The target was a polyketide cyclase from Paenibacillus, or possibly one domain of it.

Target sequence: MRQYTFVTEWTFETEIEQVWELLCNAGFSEGWEGLSMRQSAKGMNKDGSGDEYEAVVKTKLPYTLSFTSTVTRKLKPHVLEITVSGELEGRGVCNLSQNGNFTHIRYLWEVDTTKRWMRWLAPVLKPAFVWNHDKVMHDGARTVSRLLGARMVPNL

Starting binder: SREEELIRAAIDLQRDALRALERRADSLTPEDRERFRRDGSLPPGSFNYVLAFFIAVHTSQQILAAA

In silico complex, binder last:
Amino acid sequence: MRQYTFVTEWTFETEIEQVWELLCNAGFSEGWEGLSMRQSAKGMNKDGSGDEYEAVVKTKLPYTLSFTSTVTRKLKPHVLEITVSGELEGRGVCNLSQNGNFTHIRYLWEVDTTKRWMRWLAPVLKPAFVWNHDKVMHDGARTVSRLLGARMVPNL
Amino acid sequence: SREEELIRAAIDLQRDALRALERRADSLTPEDRERFRRDGSLPPGSFNYVLAFFIAVHTSQQILAAA
């Protein structure tokens, strides 16, 4: 209706704990030119739930986007859930599961489109963006395979 | 046009995020990779580049919605 749902599924031949440490065990960083992120609050729970991070995305356009990411659920090594509020609003859920020697990652992202400025999509050029997105996600998965030292397998 | 600029900026953001992820992977030494495989530790000061990659992808969708 007014939410975009975005699902990424990757499968690697490795242990779930290795994937968890790489994907879901966020650390502090100076970031890169396009994205900085730092912890702005520590939650009351030892498991990391309630932790807050402030993020700033710099675009090639003459503005930036800032938002707060909050860990709403963190159940190592299977679930990381975040919410994002501010100039971006959304919810992310990362689910990891292991079957034999393979770890499956399902990352779901929901973006709230009820904000009026988010309803102005460019339908004519959307296929080009989708094509580039798919390539970037594929190349991203291969890069993560290199980081893990683990074989990437097709999702069946 | 302005729409073309927005789409290009969104594509550029995704590509920049991919490059950052690739640079991080290339910067790890064989010792860093072996240590990670053994006990899951990464070099100090590491940003979670995979999480940042996902954030950049979602931000690019927001750019397409902007005026």

All structures and outcomes described here were predicted by computer, and none was measured in an experiment.

The first step changed the binder from E to R at position 3 (first helix) and T to I at position 59 (third helix). E3 had no steady contact, while T59 lay against target V57 and L88. As modeled, the pair appeared to leave binding unaffected, so the starting design remained the template, the best design so far. R3 only grazed the target, and the greasier I59 added target F67 without evident benefit.

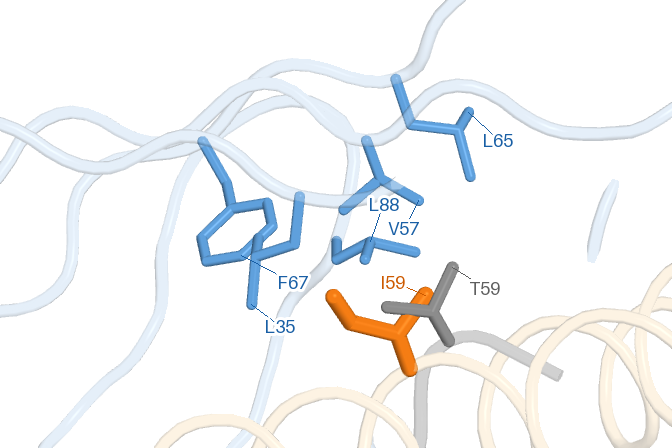
T to I at position 59 with target V57, F67 and L88 in blue, the old side chain gray and the new one orange. In every panel, a dashed line is a polar contact in that particular model; the description keeps to bonds found in a majority of the models.

Next came I to F at position 7 and H to M at position 58. I7, in the first helix, touched target L125; H58, in the third, met target F6, Y107 and W109, hydrogen bonding to the last. The predicted binding verdict was neutral. F7 added target A128 and F129, and M58 settled against target V84, L88 and W109. Added packing may have offset the lost hydrogen bond.

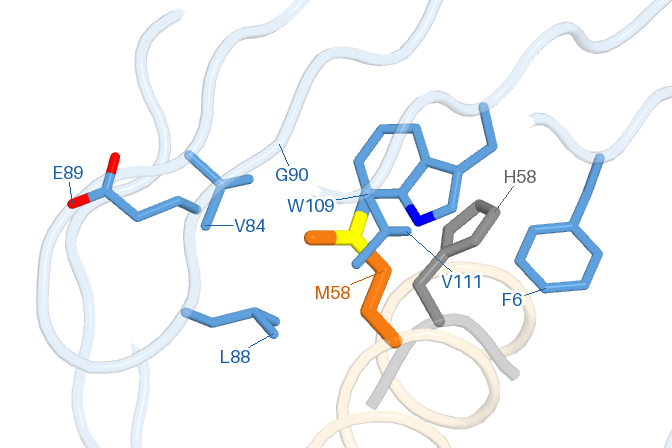
H to M at position 58, with target F6, V84, L88 and W109.

Step 3 tried H to S at position 58 alone, at the same aromatic patch. The variant's predicted affinity came out even with the template's. S58 hydrogen bonded to target Y107 and, through its backbone, to W109, suggesting that a ring was dispensable here.

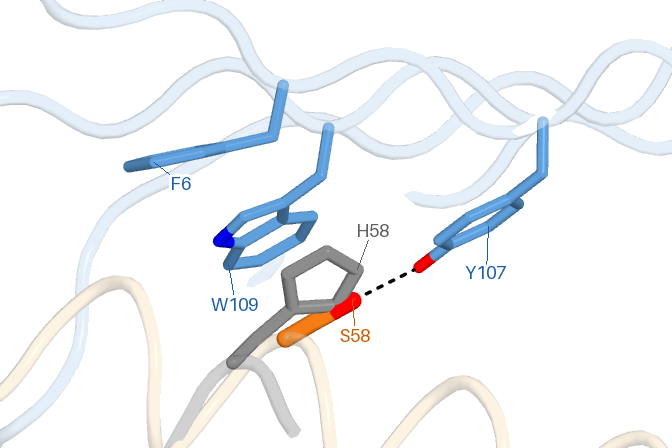
H to S at position 58, with target F6, Y107 and W109.

Step 4 combined L to N at position 21 with V to E at position 50. L21, in the first helix, rested on target G140 and T143; V50, early in the third, met target L22, L23 and V144. The mutations appeared to impair modeled binding severely, and no reliable complex emerged. Burying a charge among hydrophobic residues was a plausible cause, though N21 could have contributed.

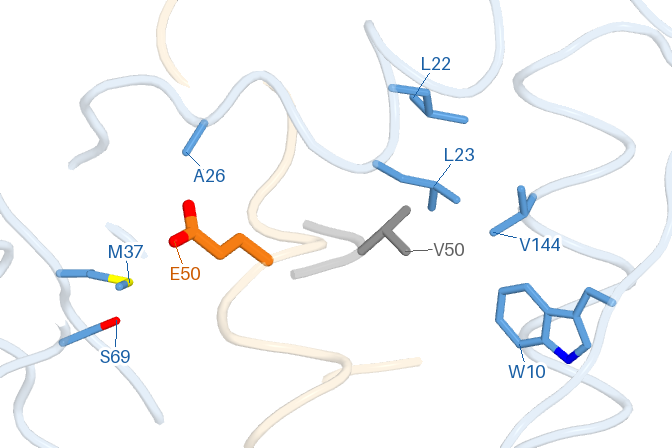
V to E at position 50, overlaid on the template's pose, with target L22, L23 and V144.

Step 5 made E to Y at position 22 and I to T at position 63. E22, in the first helix, contacted target T143, and I63, in the third, target T59. The computed verdict was unfavorable. The binder's placement became uncertain, leaving it unclear whether the added bulk or the reduced hydrophobic surface mattered.

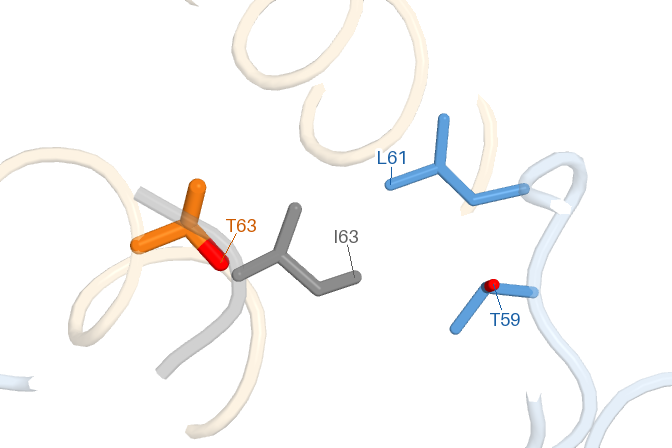
I to T at position 63, overlaid on the template's pose, with target T59 and L61.

Step 6 was A to P at position 25, where the binder's first helix touched target L147. Predicted affinity fell behind the template's, with no dependable pose. Proline lacks the backbone hydrogen that helices use for bonding, so it probably distorted this one.

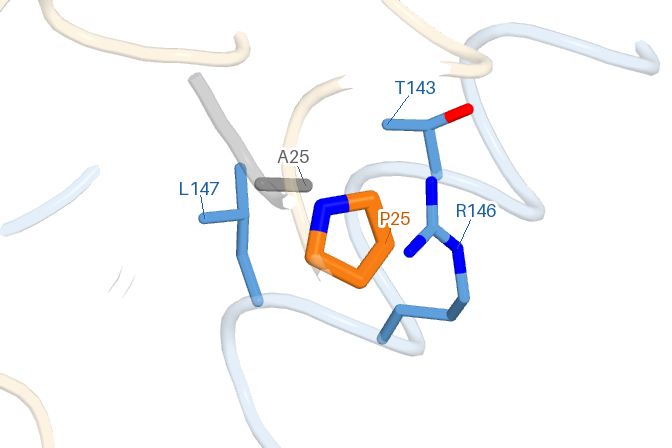
A to P at position 25, overlaid on the template's pose, with target T143, R146 and L147.

Step 7 paired E to Q at position 3 with F to P at position 54. E3 had no regular partner, whereas F54, in the third helix, nestled among target T8, W10, Y107 and M137. Modeled binding appeared to suffer, and the complex was poorly defined. Proline was the likelier cause, since it both removed a large ring and interrupted a helix.

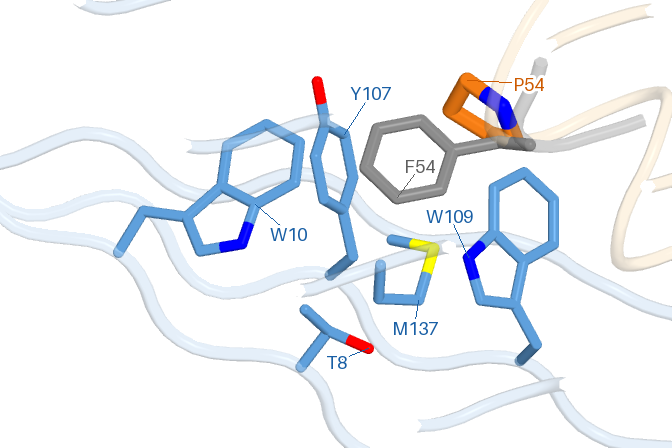
F to P at position 54, with target T8, W10, Y107 and M137.

Step 8 brought F to S at position 36 and V to Y at position 57. F36, in the second helix, covered target Q18, E21, L22 and L148; the binder's V57, in the third, brushed target H133 and M137. The predicted verdict was unfavorable, with no trustworthy pose. Lost packing at 36 or crowding at 57 could have been responsible.

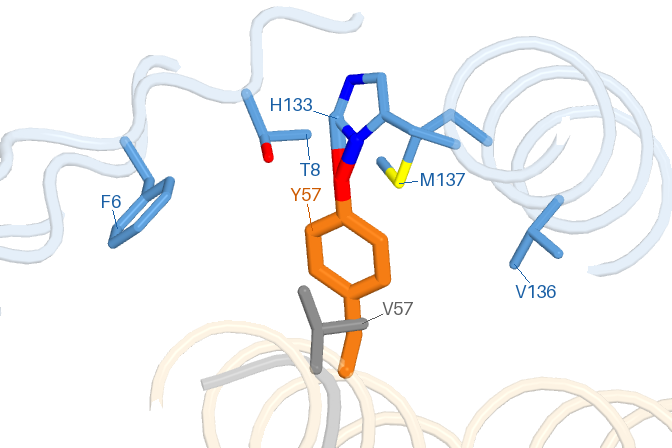
V to Y at position 57, with target H133, V136 and M137.

Step 9 introduced A to V at position 25 and A to F at position 66. A25 touched target L147, and A66, ending the third helix, skimmed target Y63 and W117. Predicted affinity came out ahead, and this variant became the template. V25 spanned target T143 and L147, F66 reached target L65, and binder R37 gained hydrogen bonds to the target backbone. Larger hydrophobic groups probably filled spare room, although neither mutation was tested alone.

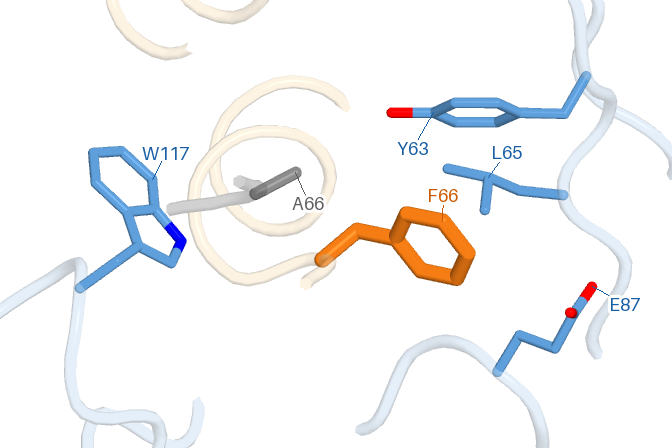
A to F at position 66, with target Y63, L65 and W117.

Step 10 made L to E at position 21 and F to D at position 36. L21 lay on target G140 and T143, and F36 now met target E21, L22, L147 and L148. The pair appeared to weaken modeled binding drastically, leaving no credible pose. Both put negative charge on largely nonpolar surfaces, and nearby target E21 may also have repelled D36.

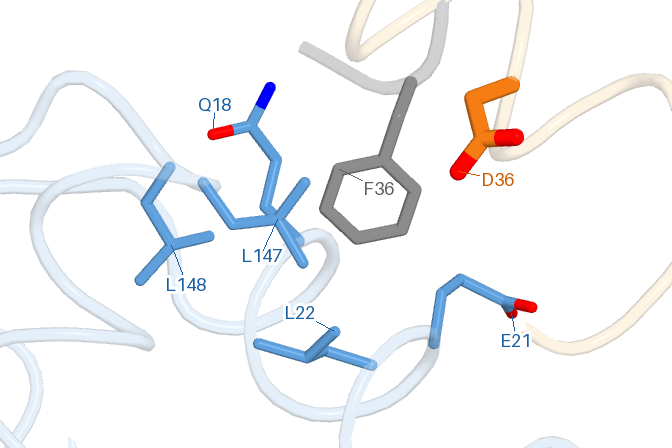
F to D at position 36, overlaid on the template's pose, with target E21, L22, L147 and L148.

Step 11 was F to Q at position 47, in the loop before the binder's third helix, where the ring touched target F28. The computed verdict was favorable, and the mutation entered the template. Q47 lay against target N25, while binder R24 engaged target W32 and the backbone of G31. A flexible polar side chain may have suited this target loop better, though some packing was lost elsewhere.

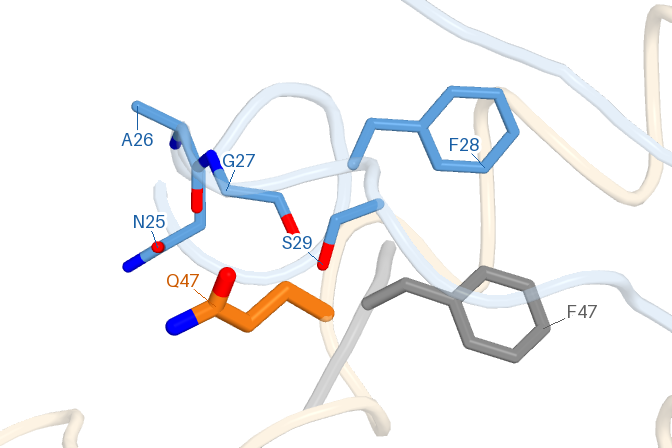
F to Q at position 47, with target N25, G27, F28 and S29.

Step 12 made N to S at position 48 and Y to I at position 49. N48, in the same binder loop, touched target C24 and F28 and hydrogen bonded to the backbone of N25. Y49, starting the third helix, contacted target L147 and shared a backbone hydrogen bond with target L22. Predicted affinity came out ahead, and both mutations were carried forward. S48 hydrogen bonded to target N25 and G27, I49 kept its backbone bond while also packing against L22, and binder Q47 gained backbone bonding with target S29. The smaller residues perhaps let the two loops fit more closely.

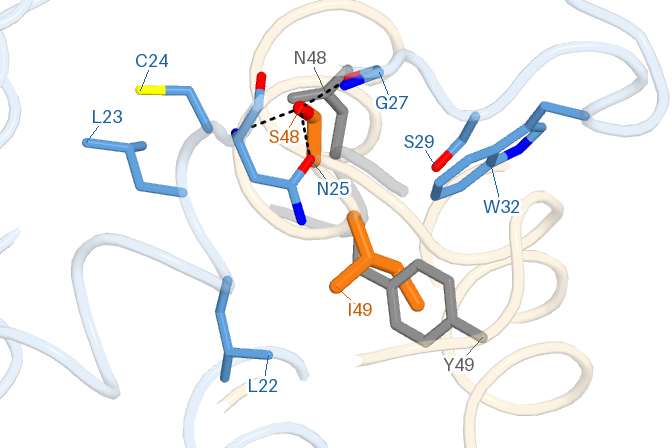
N to S at position 48 and Y to I at position 49, with target L22, N25, G27 and S29.

Step 13 combined R to L at position 15 with F to Y at position 36. R15, in the first helix, hydrogen bonded to target N132; F36 sat among target Q18, L22, L147 and L148. The mutations appeared to impair modeled binding. The binder shifted, L15 merely grazed target V136, and Y36 lost L22. The missing hydrogen bond or the added hydroxyl could have been to blame.

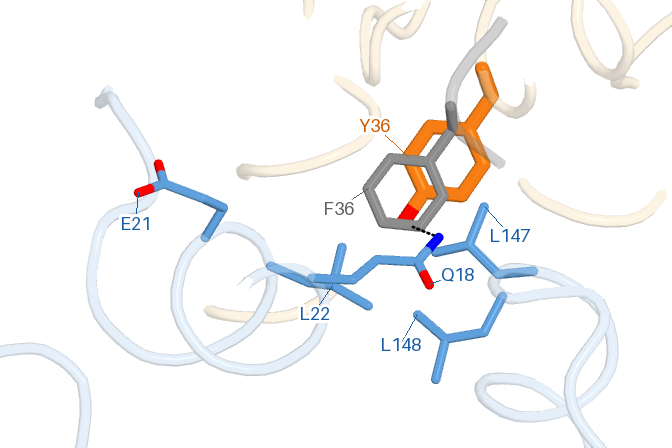
F to Y at position 36, with target Q18, L22, L147 and L148.

Step 14 joined F to Y at position 36, in that same site, with Q to V at position 62. Q62, in the third helix, lay across target L65, F67 and L88. The predicted verdict was unfavorable. Y36 hydrogen bonded to the backbone of target Q18, but V62 lost F67, and binder I7 left target L121 and L125. Valine may have been too short, though tyrosine could not be cleared.

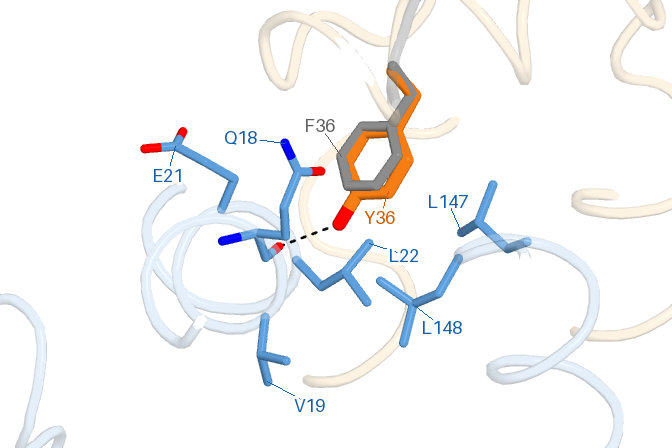
F to Y at position 36, with target Q18, E21, L22, L147 and L148.

Step 15 was L to Q at position 51, a third-helix residue that touched target L23 and L80 and bonded to L23 backbone to backbone. Predicted affinity came out even, so the template stayed. Q51 lost L80 but still met L23 and hydrogen bonded to its backbone, which perhaps compensated.

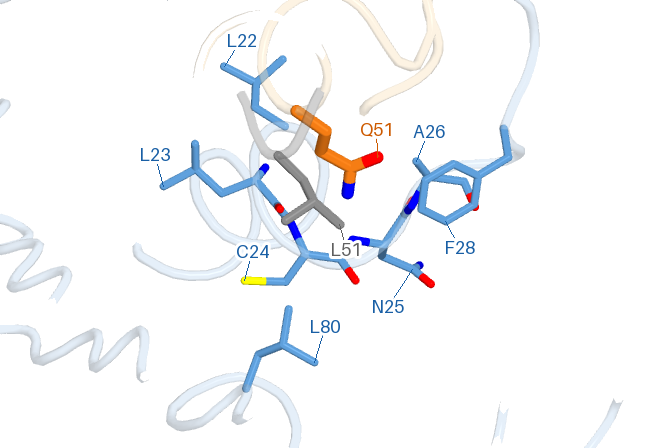
L to Q at position 51, with target L23 and L80.

Step 16 made F to Q at position 36 and I to Y at position 49. F36 occupied its leucine-rich site, and I49 held target L22 through packing and a backbone bond. Modeled binding appeared unaffected, and the template was kept. In a shifted pose, Q36 hydrogen bonded to the backbone of target L147, and Y49 moved to target G31 and W32. A ring at 36 therefore seemed not strictly necessary.

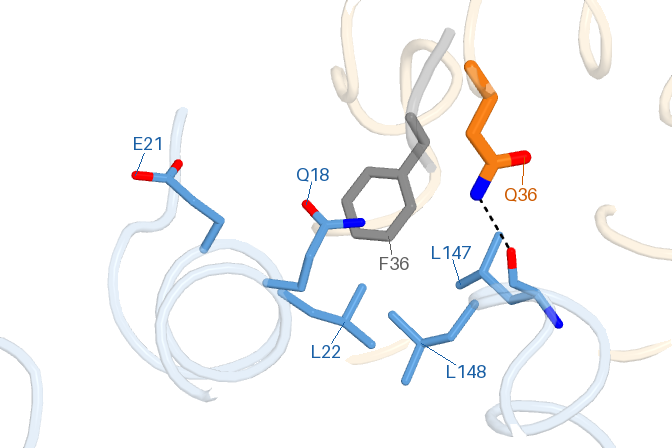
F to Q at position 36, with target Q18, L22, L147 and L148.

Step 17 paired I to D at position 49 with Q to V at position 62. I49 gripped target L22, and Q62 spanned target L65, F67 and L88. The computed verdict was unfavorable. D49 lost L22 and only brushed target G27, F28 and W32, while V62 exchanged F67 for E87. Either loss might have explained the result.

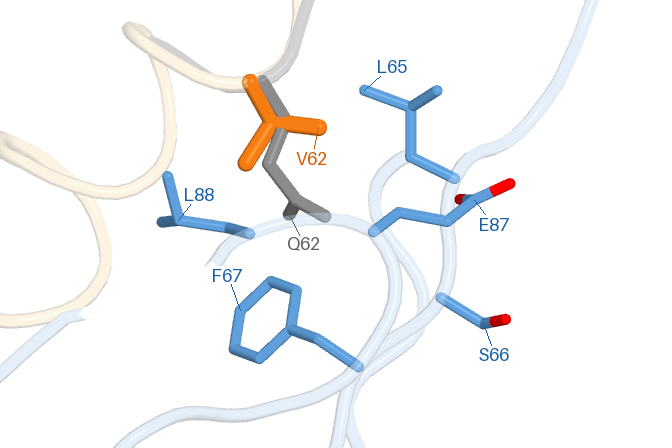
Q to V at position 62, with target L65, F67, E87 and L88.

The best design overall came from step 12, carrying V25, Q47, S48, I49 and F66. Its interface was modeled with confidence, and its predicted binding was far better than the starting design's.

Final binder: SREEELIRAAIDLQRDALRALERRVDSLTPEDRERFRRDGSLPPGSQSIVLAFFIAVHTSQQILAFA

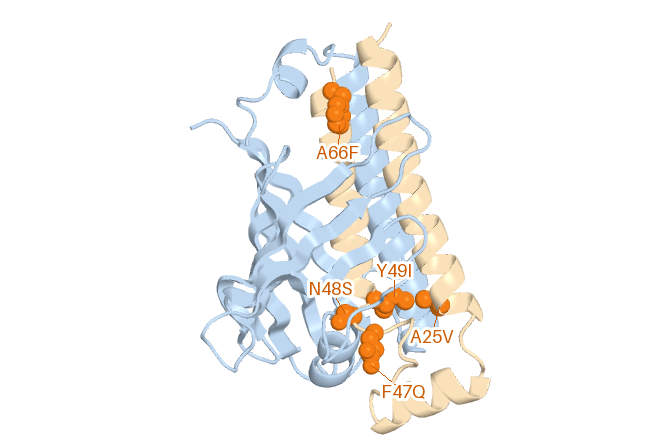
The final complex, with the target pale blue, the binder pale orange and side chains that differ from the start as orange spheres.

The predictions favored a hydrophobic third helix, with binder V50 and F54 against target W10 and L23, and untested F53 and I55 alongside. They also favored nonpolar side chains at binder positions 21, 25 and 36, facing target T143, L147 and their neighbors, and at 66, facing target L65. The binder's loop did best with polar Q47 and small S48 bonding to target N25, G27 and S29, followed by I49 on target L22. Position 51 accepted glutamine, and 58 accepted serine or methionine.

The models argued against proline in the helices and against acidic residues at 21, 36, 49 or 50. Tyrosine at 36 and valine at 62 also fared poorly. Apart from proline at 25, these warnings rested on paired mutations, so the blame for any single one remained uncertain.